# Fitting an antibody to the leucines and arginines of ferrous iron transport protein A

This site asks an antibody to cover nonpolar surface while dealing with the charges around it. Leucine, valine and alanine side chains lie on helix and strand among several arginines and an aspartate, and any charge that loses its water needs a partner. The target is ferrous iron transport protein A from Bacillota, and the binder is an antibody Fv. All structures and binding effects described here are computed, and none is measured.

Target sequence: MSGALASPGSTRINLDAGKTASPNCCTALSELSSGEAGTLHQIHLTGILRLRLLDLGFTHGTLVEVVRKGPGGRLLAVRVRGAVLALRHRDAVRISVAR

Starting Fv: VH: DVQLQESGPSLVKPSQTLSLTCSVTGDSITGYHWSWIRKFPGNRLEYMGFVAYNGATYYNPSLKSRISITRDTSKNQYYLDLNSVTTEDTATYYCANNGFDYWGQGTLVTVSA VL: DIVLTQSPATLSVTPGNSVSLSCRASQSDDYFLHWYQQKSHESPRLLIKYSTDRMSGIPSRFSGSGSGTDFTLSINSVETEDFGMYFCQQILDFPYTFGGGTKLEIK

Predicted structure:
């Protein structure tokens, strides 16, 4: 997969993630609760990690489920395309999903 | 219900290529990720690598350029090729999904002159 | 690669007693682990995912706990069918390495 853009605002994902009235609301993957799923919107990570996430199915429109959050909130366990994997919270804040 | 089954030779000579097939039934392999894992004598497990839903491959660095994982979506199969084998590659080889809840039964491959 | 150290290597137990199996990661980080049982001539069987979540069909006597780098699989009141090998696996950093295993055997 190619064409991923390194974003200068990598800490920002849909700026309206906290708003509730918009039909286009996106939130950080890290904001989903255990058992919640969202539809992948964008990745604001760069480099090799971005490429690996794209290859794992973190592409626009793909369903991503947060299965479990680790104690202390530093890890998420997610399911995507049948794979189970862990993400660090610092990376998940840069992945936006639509509810 | 998804089922995986390994097949291939049970004996391979040193320096040859070990080639295995994983046949998947009960669902299409397209859209999912698929792994190879092996267990050595002495009960040590090694994660070898996987082929991703889009065909991308990820290999354990310990196997470097010796490993190749490929798939044929029309046959609903994916494959392991391990080049230049030695007796240290003697192991039971497993295929599994990347949810790790579906595994094949395993196939013992012995590398011996 | 992340090394997972399982201890003890062998654990002998009388059926009915409870045991704890340890898995420790070599690097200072937070991990999620899977736990597997493997009996002779069988494939690994996923028991616990994400350190604590028991798989459907796994008896409630199995439980997982721990966080960070230190994890435990507990078996309350071991039954005769529980003897075999137990492995942990980390799913954070590729390659998704396994621990060296603990053999649970009858005392």
């Amino acid at each position: 997969m190619s064409g991923a853009l390194a974003s200068p605002g990598s800490t920002r994902i849909n700026l309206d993630a906290g708003k509730t009235a918009s039909p286009n609301c996106c939130t950080a993957l890290s904001e989903l609760s255990s058992g919640e799923a969202g539809t992948l919107h964008q990745i604001h990570l760069t480099g090799i990690l971005r490429l690996r996430l794209l290859d794992l199915g973190f592409t626009h429109g793909t369903l991503v489920e947060v299965v479990r959050k680790g104690p202390g909130g530093r890890l998420l366990a997610v399911r995507v395309r049948g794979a189970v994997l862990a993400l660090r919270h610092r990376d998940a804040v840069r992945i936006s999903v639509a509810r | 219900d998804v089922q995986l089954q390994e097949s291939g030779p049970s004996l391979v000579k040193p320096s040859q290529t070990l080639s295995l097939t994983c046949s998947v039934t009960g669902d299409s392999i397209t859209g999912y990720h698929w792994s190879w894992i092996r267990k050595f004598p002495g009960n040590r497990l090694e994660y070898m690598g996987f082929v991703a839903y889009n065909g991308a491959t990820y290999y354990n660095p310990s196997l470097k350029s010796r490993i190749s994982i490929t798939r044929d979506t029309s046959k609903n199969q994916y494959y392991l090729d391990l080049n230049s084998v030695t007796t240290e590659d003697t192991a039971t080889y497993y295929c599994a999904n990347n949810g790790f809840d579906y595994w094949g039964q395993g196939t013992l491959v012995t590398v011996s002159a | 690669d992340i090394v997972l150290t399982q201890s003890p290597a062998t654990l002998s137990v009388t059926p009915g007693n409870s045991v704890s199996l340890s898995c420790r990661a070599s690097q200072s980080d937070d991990y999620f682990l899977h736990w597997y049982q493997q009996k002779s001539h069988e494939s690994p069987r996923l028991l616990i995912k994400y350190s604590t979540d028991r798989m459907s069909g796994i008896p409630s006597r199995f439980s997982g706990s721990g966080s960070g780098t230190d994890f435990t699989l507990s078996i309350n009141s071991v039954e005769t069918e529980d003897f075999g090998m137990y492995f942990c696996q980390q799913i954070l950093d590729f390659p998704y390495t396994f621990g060296g295993g603990t053999k649970l055997e009858i005392k």

Residues are numbered sequentially along each chain, with no antibody numbering scheme. Each design adds one mutation to the parent sequence, the best found up to that point, and is compared with it.

## The helical face and the arginine rim

The first design is heavy Y58->N, in CDR-H2, where the tyrosine lies against target R52 and D55 and hydrogen-bonds to D55. The modelled interface deteriorates, so the tyrosine stays. Asparagine hydrogen-bonds to both residues but gives up the ring's packing, and nearby heavy Y53 and N54 lose their hydrogen bonds to the target. Polar contacts alone seem a poor substitute for an aromatic surface against this helix.

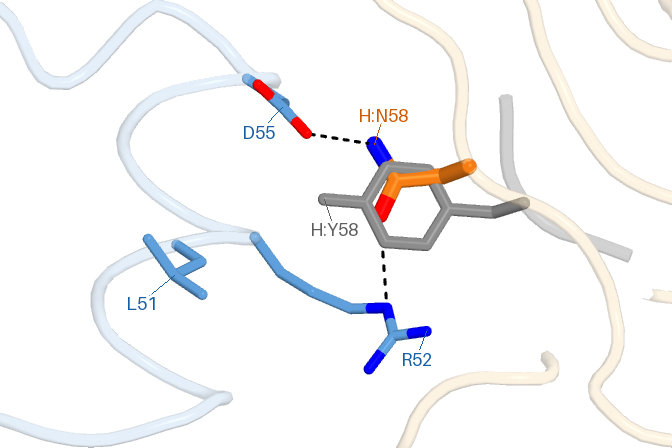
Heavy Y58->N beside target L51, R52 and D55, with the old side chain gray, the new one orange and target residues blue. The close-ups each come from a single predicted structure, whose polar contacts are dashed; the description keeps to bonds found in a majority of the models.

Light D93->Y replaces a CDR-L3 aspartate that forms a salt bridge with target R88. Predicted affinity decreases sharply, and the mutation is dropped. The tyrosine settles against target A6, S7 and P8, near the N-terminus, and that packing apparently falls well short of repaying the lost charge pair.

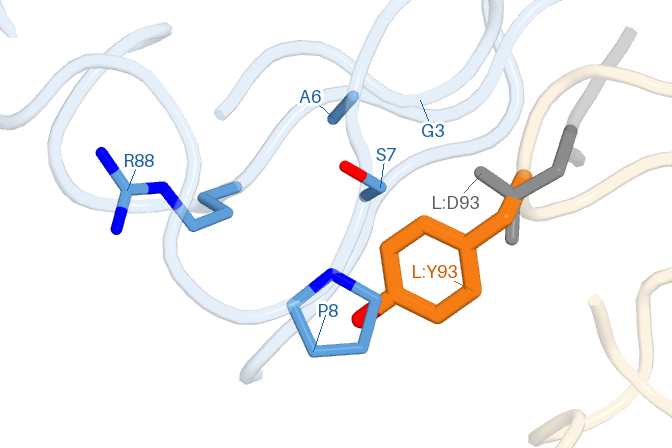
Light D93->Y with target R88 and the N-terminal residues A6, S7 and P8.

In CDR-L1, light Y31->D changes a residue that only grazes target L75. The calculation strongly disfavors it, and the parent sequence stands. The aspartate gains a salt bridge with target R68, while heavy N98 loses its backbone hydrogen bond to target V84. These contacts do not readily explain so large a penalty. The ring may support its own loop, or a second acid may be unwelcome at an arginine already paired with light D53.

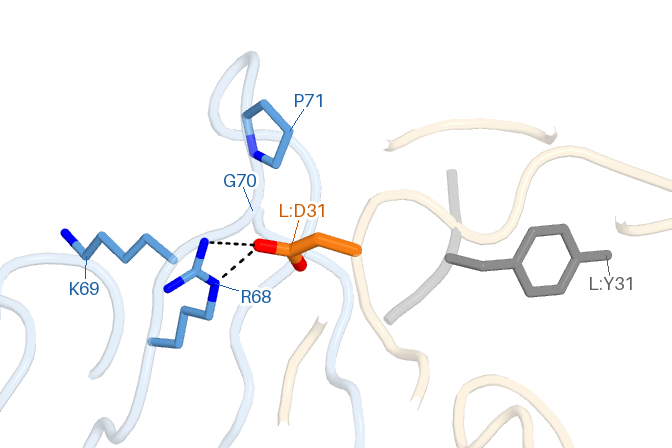
Light Y31->D near target R68, K69, G70 and P71, with the old binder laid onto the new pose.

Heavy G31->A adds a methyl group in CDR-H1, where the glycine backbone hydrogen-bonds to target R81. This design ranks worse and is set aside. The bond to R81 survives and heavy T30 adds another, but heavy H33 leaves target A83 and the heavy N98 bond to target V84 disappears. Alanine may bias the loop toward R81 at the expense of the neighboring strand.

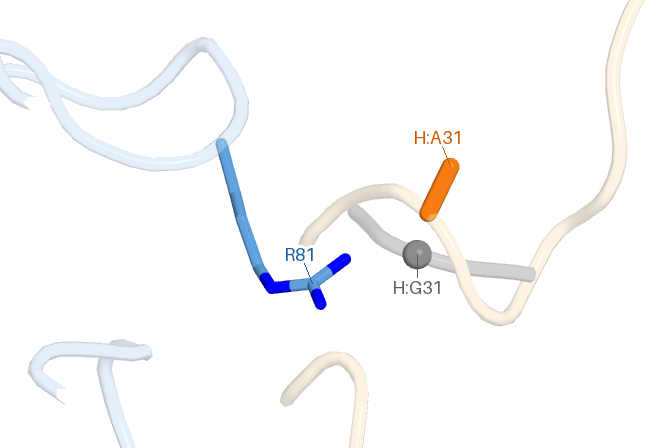
Heavy G31->A next to target R81.

## The strand surface under the light chain

Light F32 in CDR-L1 spreads across target R68, K69, G70, L75, L76, A77 and A86, and the next design makes it F32->I. The mutation is predicted to impair binding severely and is not kept. Isoleucine reaches only L75 and A77. Both side chains are hydrophobic, so the likely issue is shape: a flat ring spans a patch that a shorter, branched residue cannot.

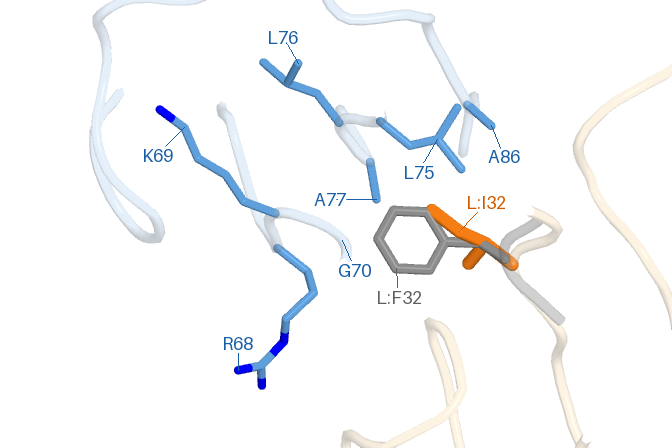
Light F32->I over target R68, K69, G70, L75, L76, A77 and A86.

Light I91->F alters a CDR-L3 residue that rests on target V84 and L85 and shares a backbone hydrogen bond with A86. The ranking hardly moves, so isoleucine remains. Phenylalanine touches the same stretch without that bond, while light Y96 gains a hydrogen bond to target R52 and heavy Y53 loses one to target L54. There appears to be room for a ring, with gains and losses roughly cancelling.

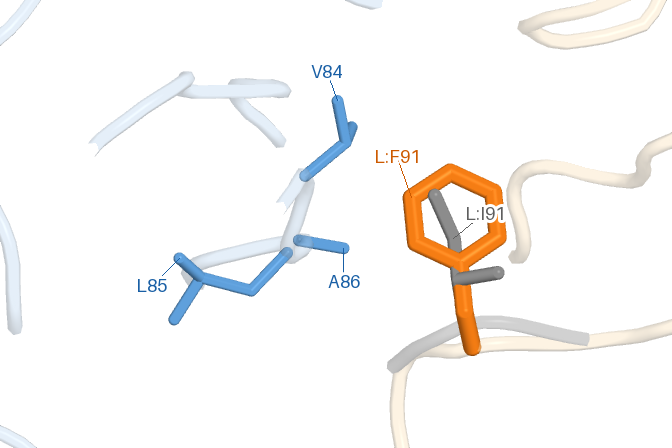
Light I91->F along target V84, L85 and A86.

Next door, light L92->V shortens a side chain in contact with target L75, A86 and R88. The modelled interface improves, and this becomes the parent sequence. Valine keeps those partners, but the pose shifts. Light D29 now leans against target R88 and adds a salt bridge to R90, and light D30 makes a backbone hydrogen bond to R88. Meanwhile heavy G31 loses its bond to target R81, and heavy H33 and N98 lose contact with target A83. The smaller residue probably lets acidic CDR-L1 settle closer to the arginines, at some cost to the heavy chain.

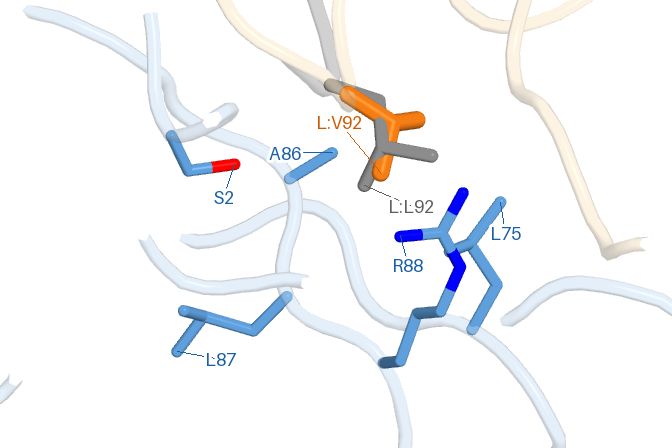
Light L92->V among target L75, A86, L87 and R88.

## CDR-H3 and the strand edge

In the shifted pose, heavy G99 has no consistent contact with the target, and heavy G99->N gives it a side chain. Predicted affinity increases, and the mutation is carried forward. The asparagine hydrogen-bonds to the backbone of target G82 and V84 and lies against A83, although light V92 loses touch with target A86. An amide can both donate and accept hydrogen bonds, which plausibly suits it to this exposed main chain.

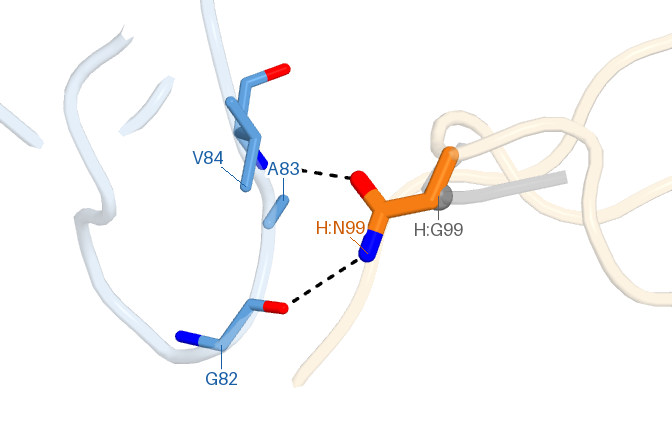
Heavy G99->N facing target G82, A83 and V84.

Heavy N98->Y enlarges the adjacent residue, which by now only brushes target V84. The calculation favors this design, so the tyrosine joins the parent sequence. Its ring contacts target L56 and A83, while light F32 picks up target R68 and light V92 regains A86. The likely gain is burial of the nonpolar surface between helix and strand, which asparagine had left largely unused.

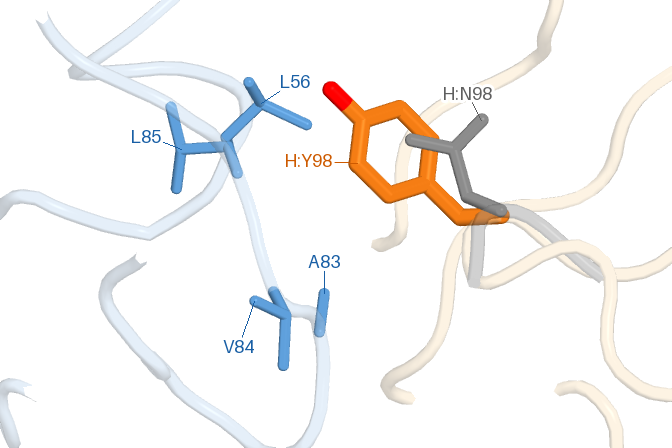
Heavy N98->Y with target L56, A83, V84 and L85.

## The heavy chain around the helix end

Heavy Y53->R replaces a CDR-H2 ring that covers target D55, L56, G57 and R81. Predicted binding is essentially unchanged, and the tyrosine is retained. Arginine contacts only R81, bringing like charges close together, and heavy N99 loses its bond to target G82. The contacts would suggest a penalty and do not explain its absence.

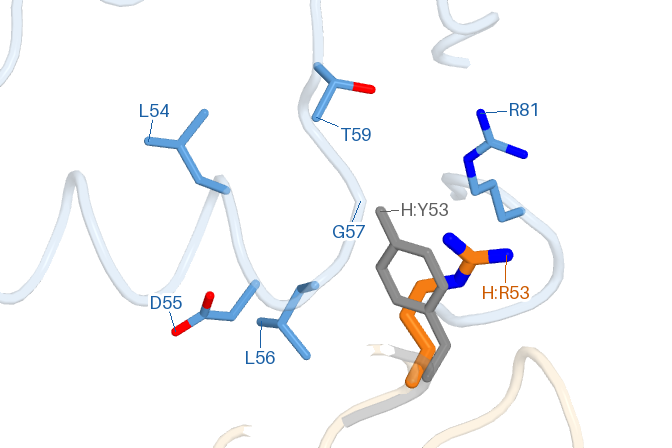
Heavy Y53->R near target D55, L56, G57 and R81.

Heavy N54 touches target D55 and hydrogen-bonds to it; heavy N54->D swaps its amide for a carboxylate. The design ranks level with the parent sequence and is not adopted. The aspartate still touches D55, but like charges now face each other without the hydrogen bond. Perhaps solvent screens the pair enough that neither arrangement counts for much.

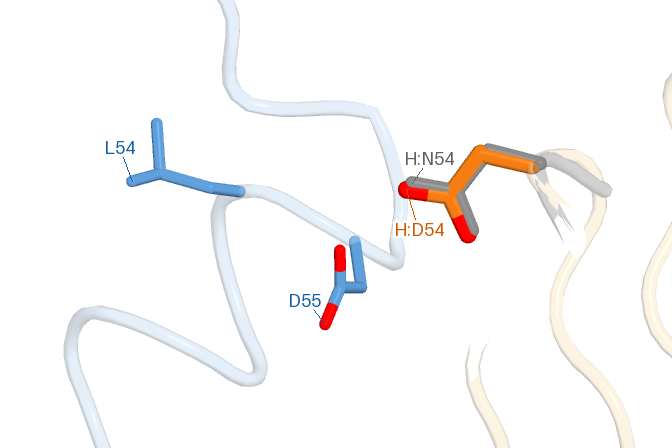
Heavy N54->D beside target L54 and D55.

Heavy Y32->T removes a CDR-H1 ring that now merely skims target R81 and G82. The calculation is indifferent, and the parent sequence continues. Threonine makes only a glancing contact with target A83, and light Y50 loses contact with target R68. With either residue so loosely engaged, there is probably little to gain or lose.

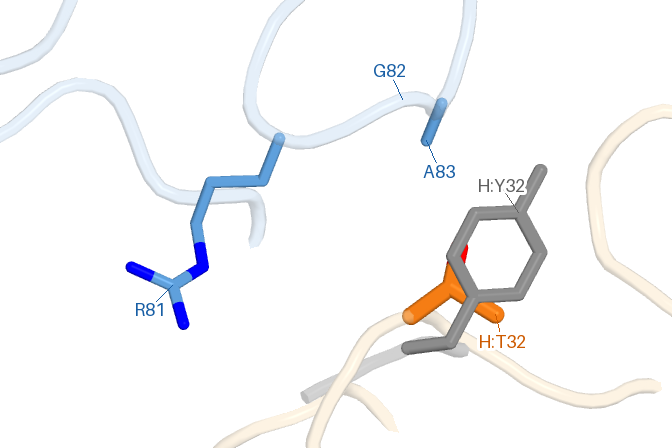
Heavy Y32->T near target R81, G82 and A83.

## The light chain among the arginines

Light D29->E lengthens the acid that lies against target R88 and forms salt bridges with R88 and R90. The modelled interface holds steady, so aspartate stays. Glutamate makes the same contacts, presumably because the flexible arginines can accommodate an extra methylene.

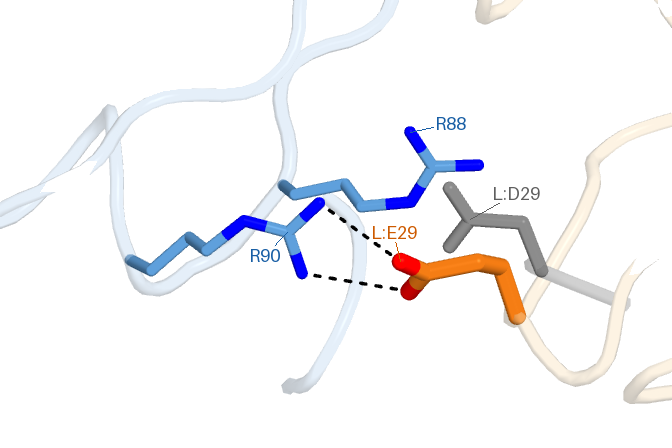
Light D29->E with target R88 and R90.

Light Y96->R changes a CDR-L3 residue that has only a marginal contact with target R52. Predicted affinity stays about the same, and the mutation is left behind. The arginine finds no lasting partner on the target, and a few light-chain contacts come and go elsewhere. This position seems to contribute little directly.

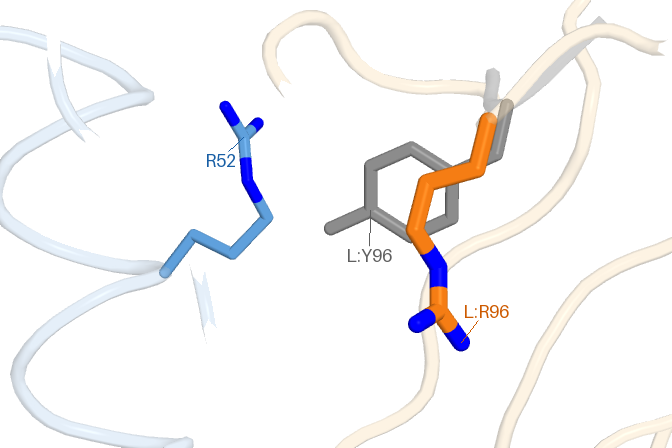
Light Y96->R in the vicinity of target R52.

In CDR-L2, light D53->Y replaces an aspartate salt-bridged to target R68. It ranks neither better nor worse, and the parent sequence is kept. The tyrosine lies against R68, while light F32 loses its contact with that arginine. Ring packing may compensate for the charge pair, or the pair may matter little. The same substitution at light D93 was heavily penalized, but there the ring did not engage the arginine.

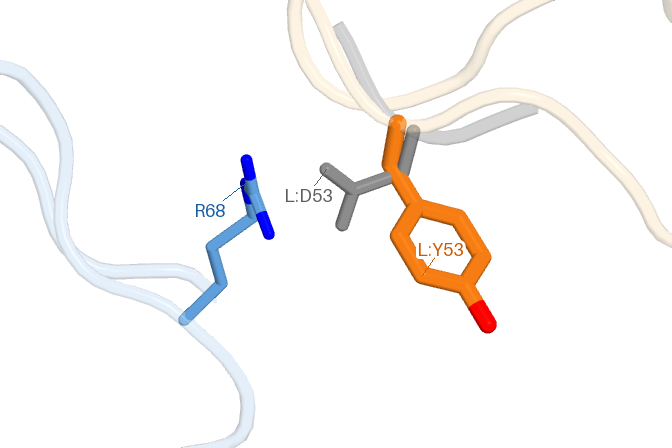
Light D53->Y next to target R68.

Light Y50->F takes the hydroxyl off a CDR-L2 ring that contacts target R68, A77 and V84. No clear effect on binding is predicted, and tyrosine remains. Phenylalanine keeps A77 and V84 but no longer reaches R68, which suggests that the hydroxyl and that contact are dispensable.

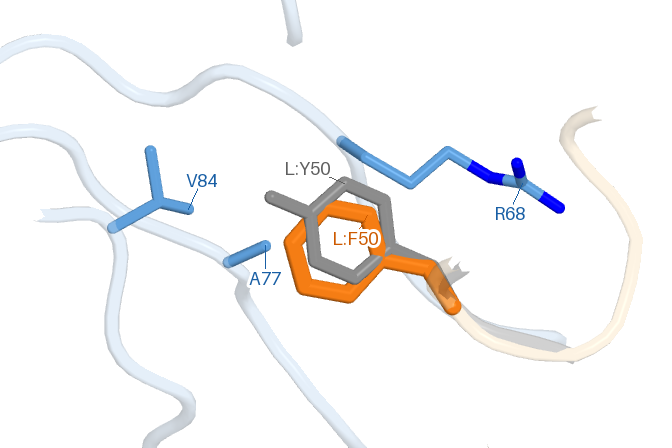
Light Y50->F with target R68, A77 and V84.

## CDR-H1 at the helix end

Heavy H33 rests against target L56 and hydrogen-bonds to its backbone; heavy H33->S cuts the side chain back. The design ranks much like the parent sequence, which is retained. Serine scarcely reaches L56 and makes no such bond, while light Y50 gains contact with target V67. Heavy F50, Y53 and Y98 also cover L56, which may make the histidine redundant.

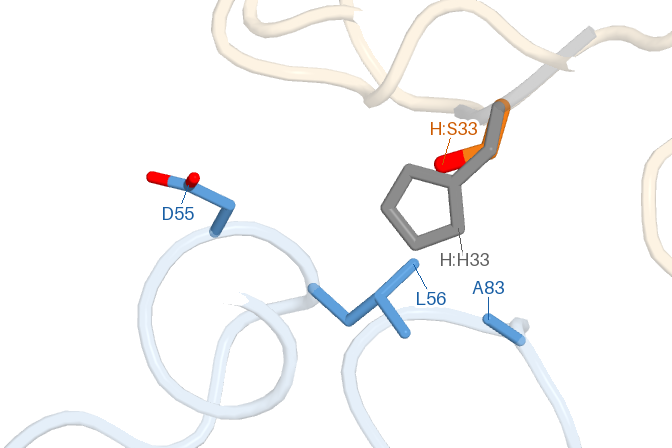
Heavy H33->S near target D55, L56 and A83.

## What the target asks of a binder

The best design overall carries light L92->V, heavy G99->N and heavy N98->Y. It ranks far better than the starting Fv, and its interface is predicted with confidence.

Final Fv: VH: DVQLQESGPSLVKPSQTLSLTCSVTGDSITGYHWSWIRKFPGNRLEYMGFVAYNGATYYNPSLKSRISITRDTSKNQYYLDLNSVTTEDTATYYCANYNFDYWGQGTLVTVSA VL: DIVLTQSPATLSVTPGNSVSLSCRASQSDDYFLHWYQQKSHESPRLLIKYSTDRMSGIPSRFSGSGSGTDFTLSINSVETEDFGMYFCQQIVDFPYTFGGGTKLEIK

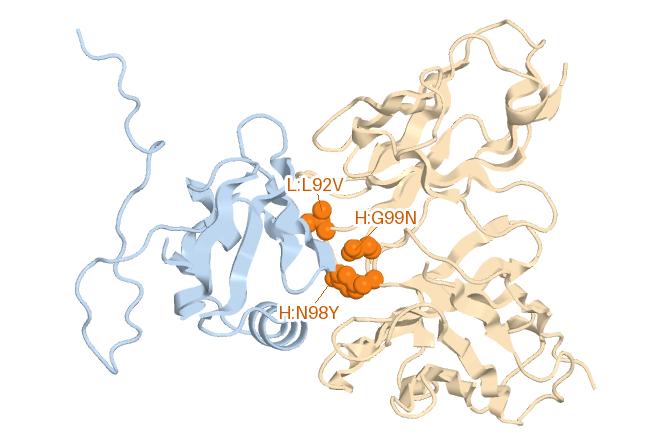
The whole final complex, with the target pale blue, the binder pale orange and the side chains that differ from the start as orange spheres.

The predictions favor aromatic rings at light 32, across the target patch around L75 and A77; at heavy 58, against target R52 and D55; and at heavy 98, over target L56 and A83. They favor an amide at heavy 99 for the target backbone at G82 and V84, and an acid at light 93 for target R88. At light 92 they prefer compact valine to leucine, in a pose where either acid at light 29 can reach target R88 and R90.

Heavy 32, 33, 53 and 54 and light 50, 53, 91 and 96 each tolerate the one substitution tried, with no predicted gain. The changes to avoid, all tested on the starting Fv, are trading the rings at light 32 or heavy 58 for smaller side chains, replacing the acid at light 93 with tyrosine, putting aspartate in place of light Y31, and enlarging heavy G31, even to alanine.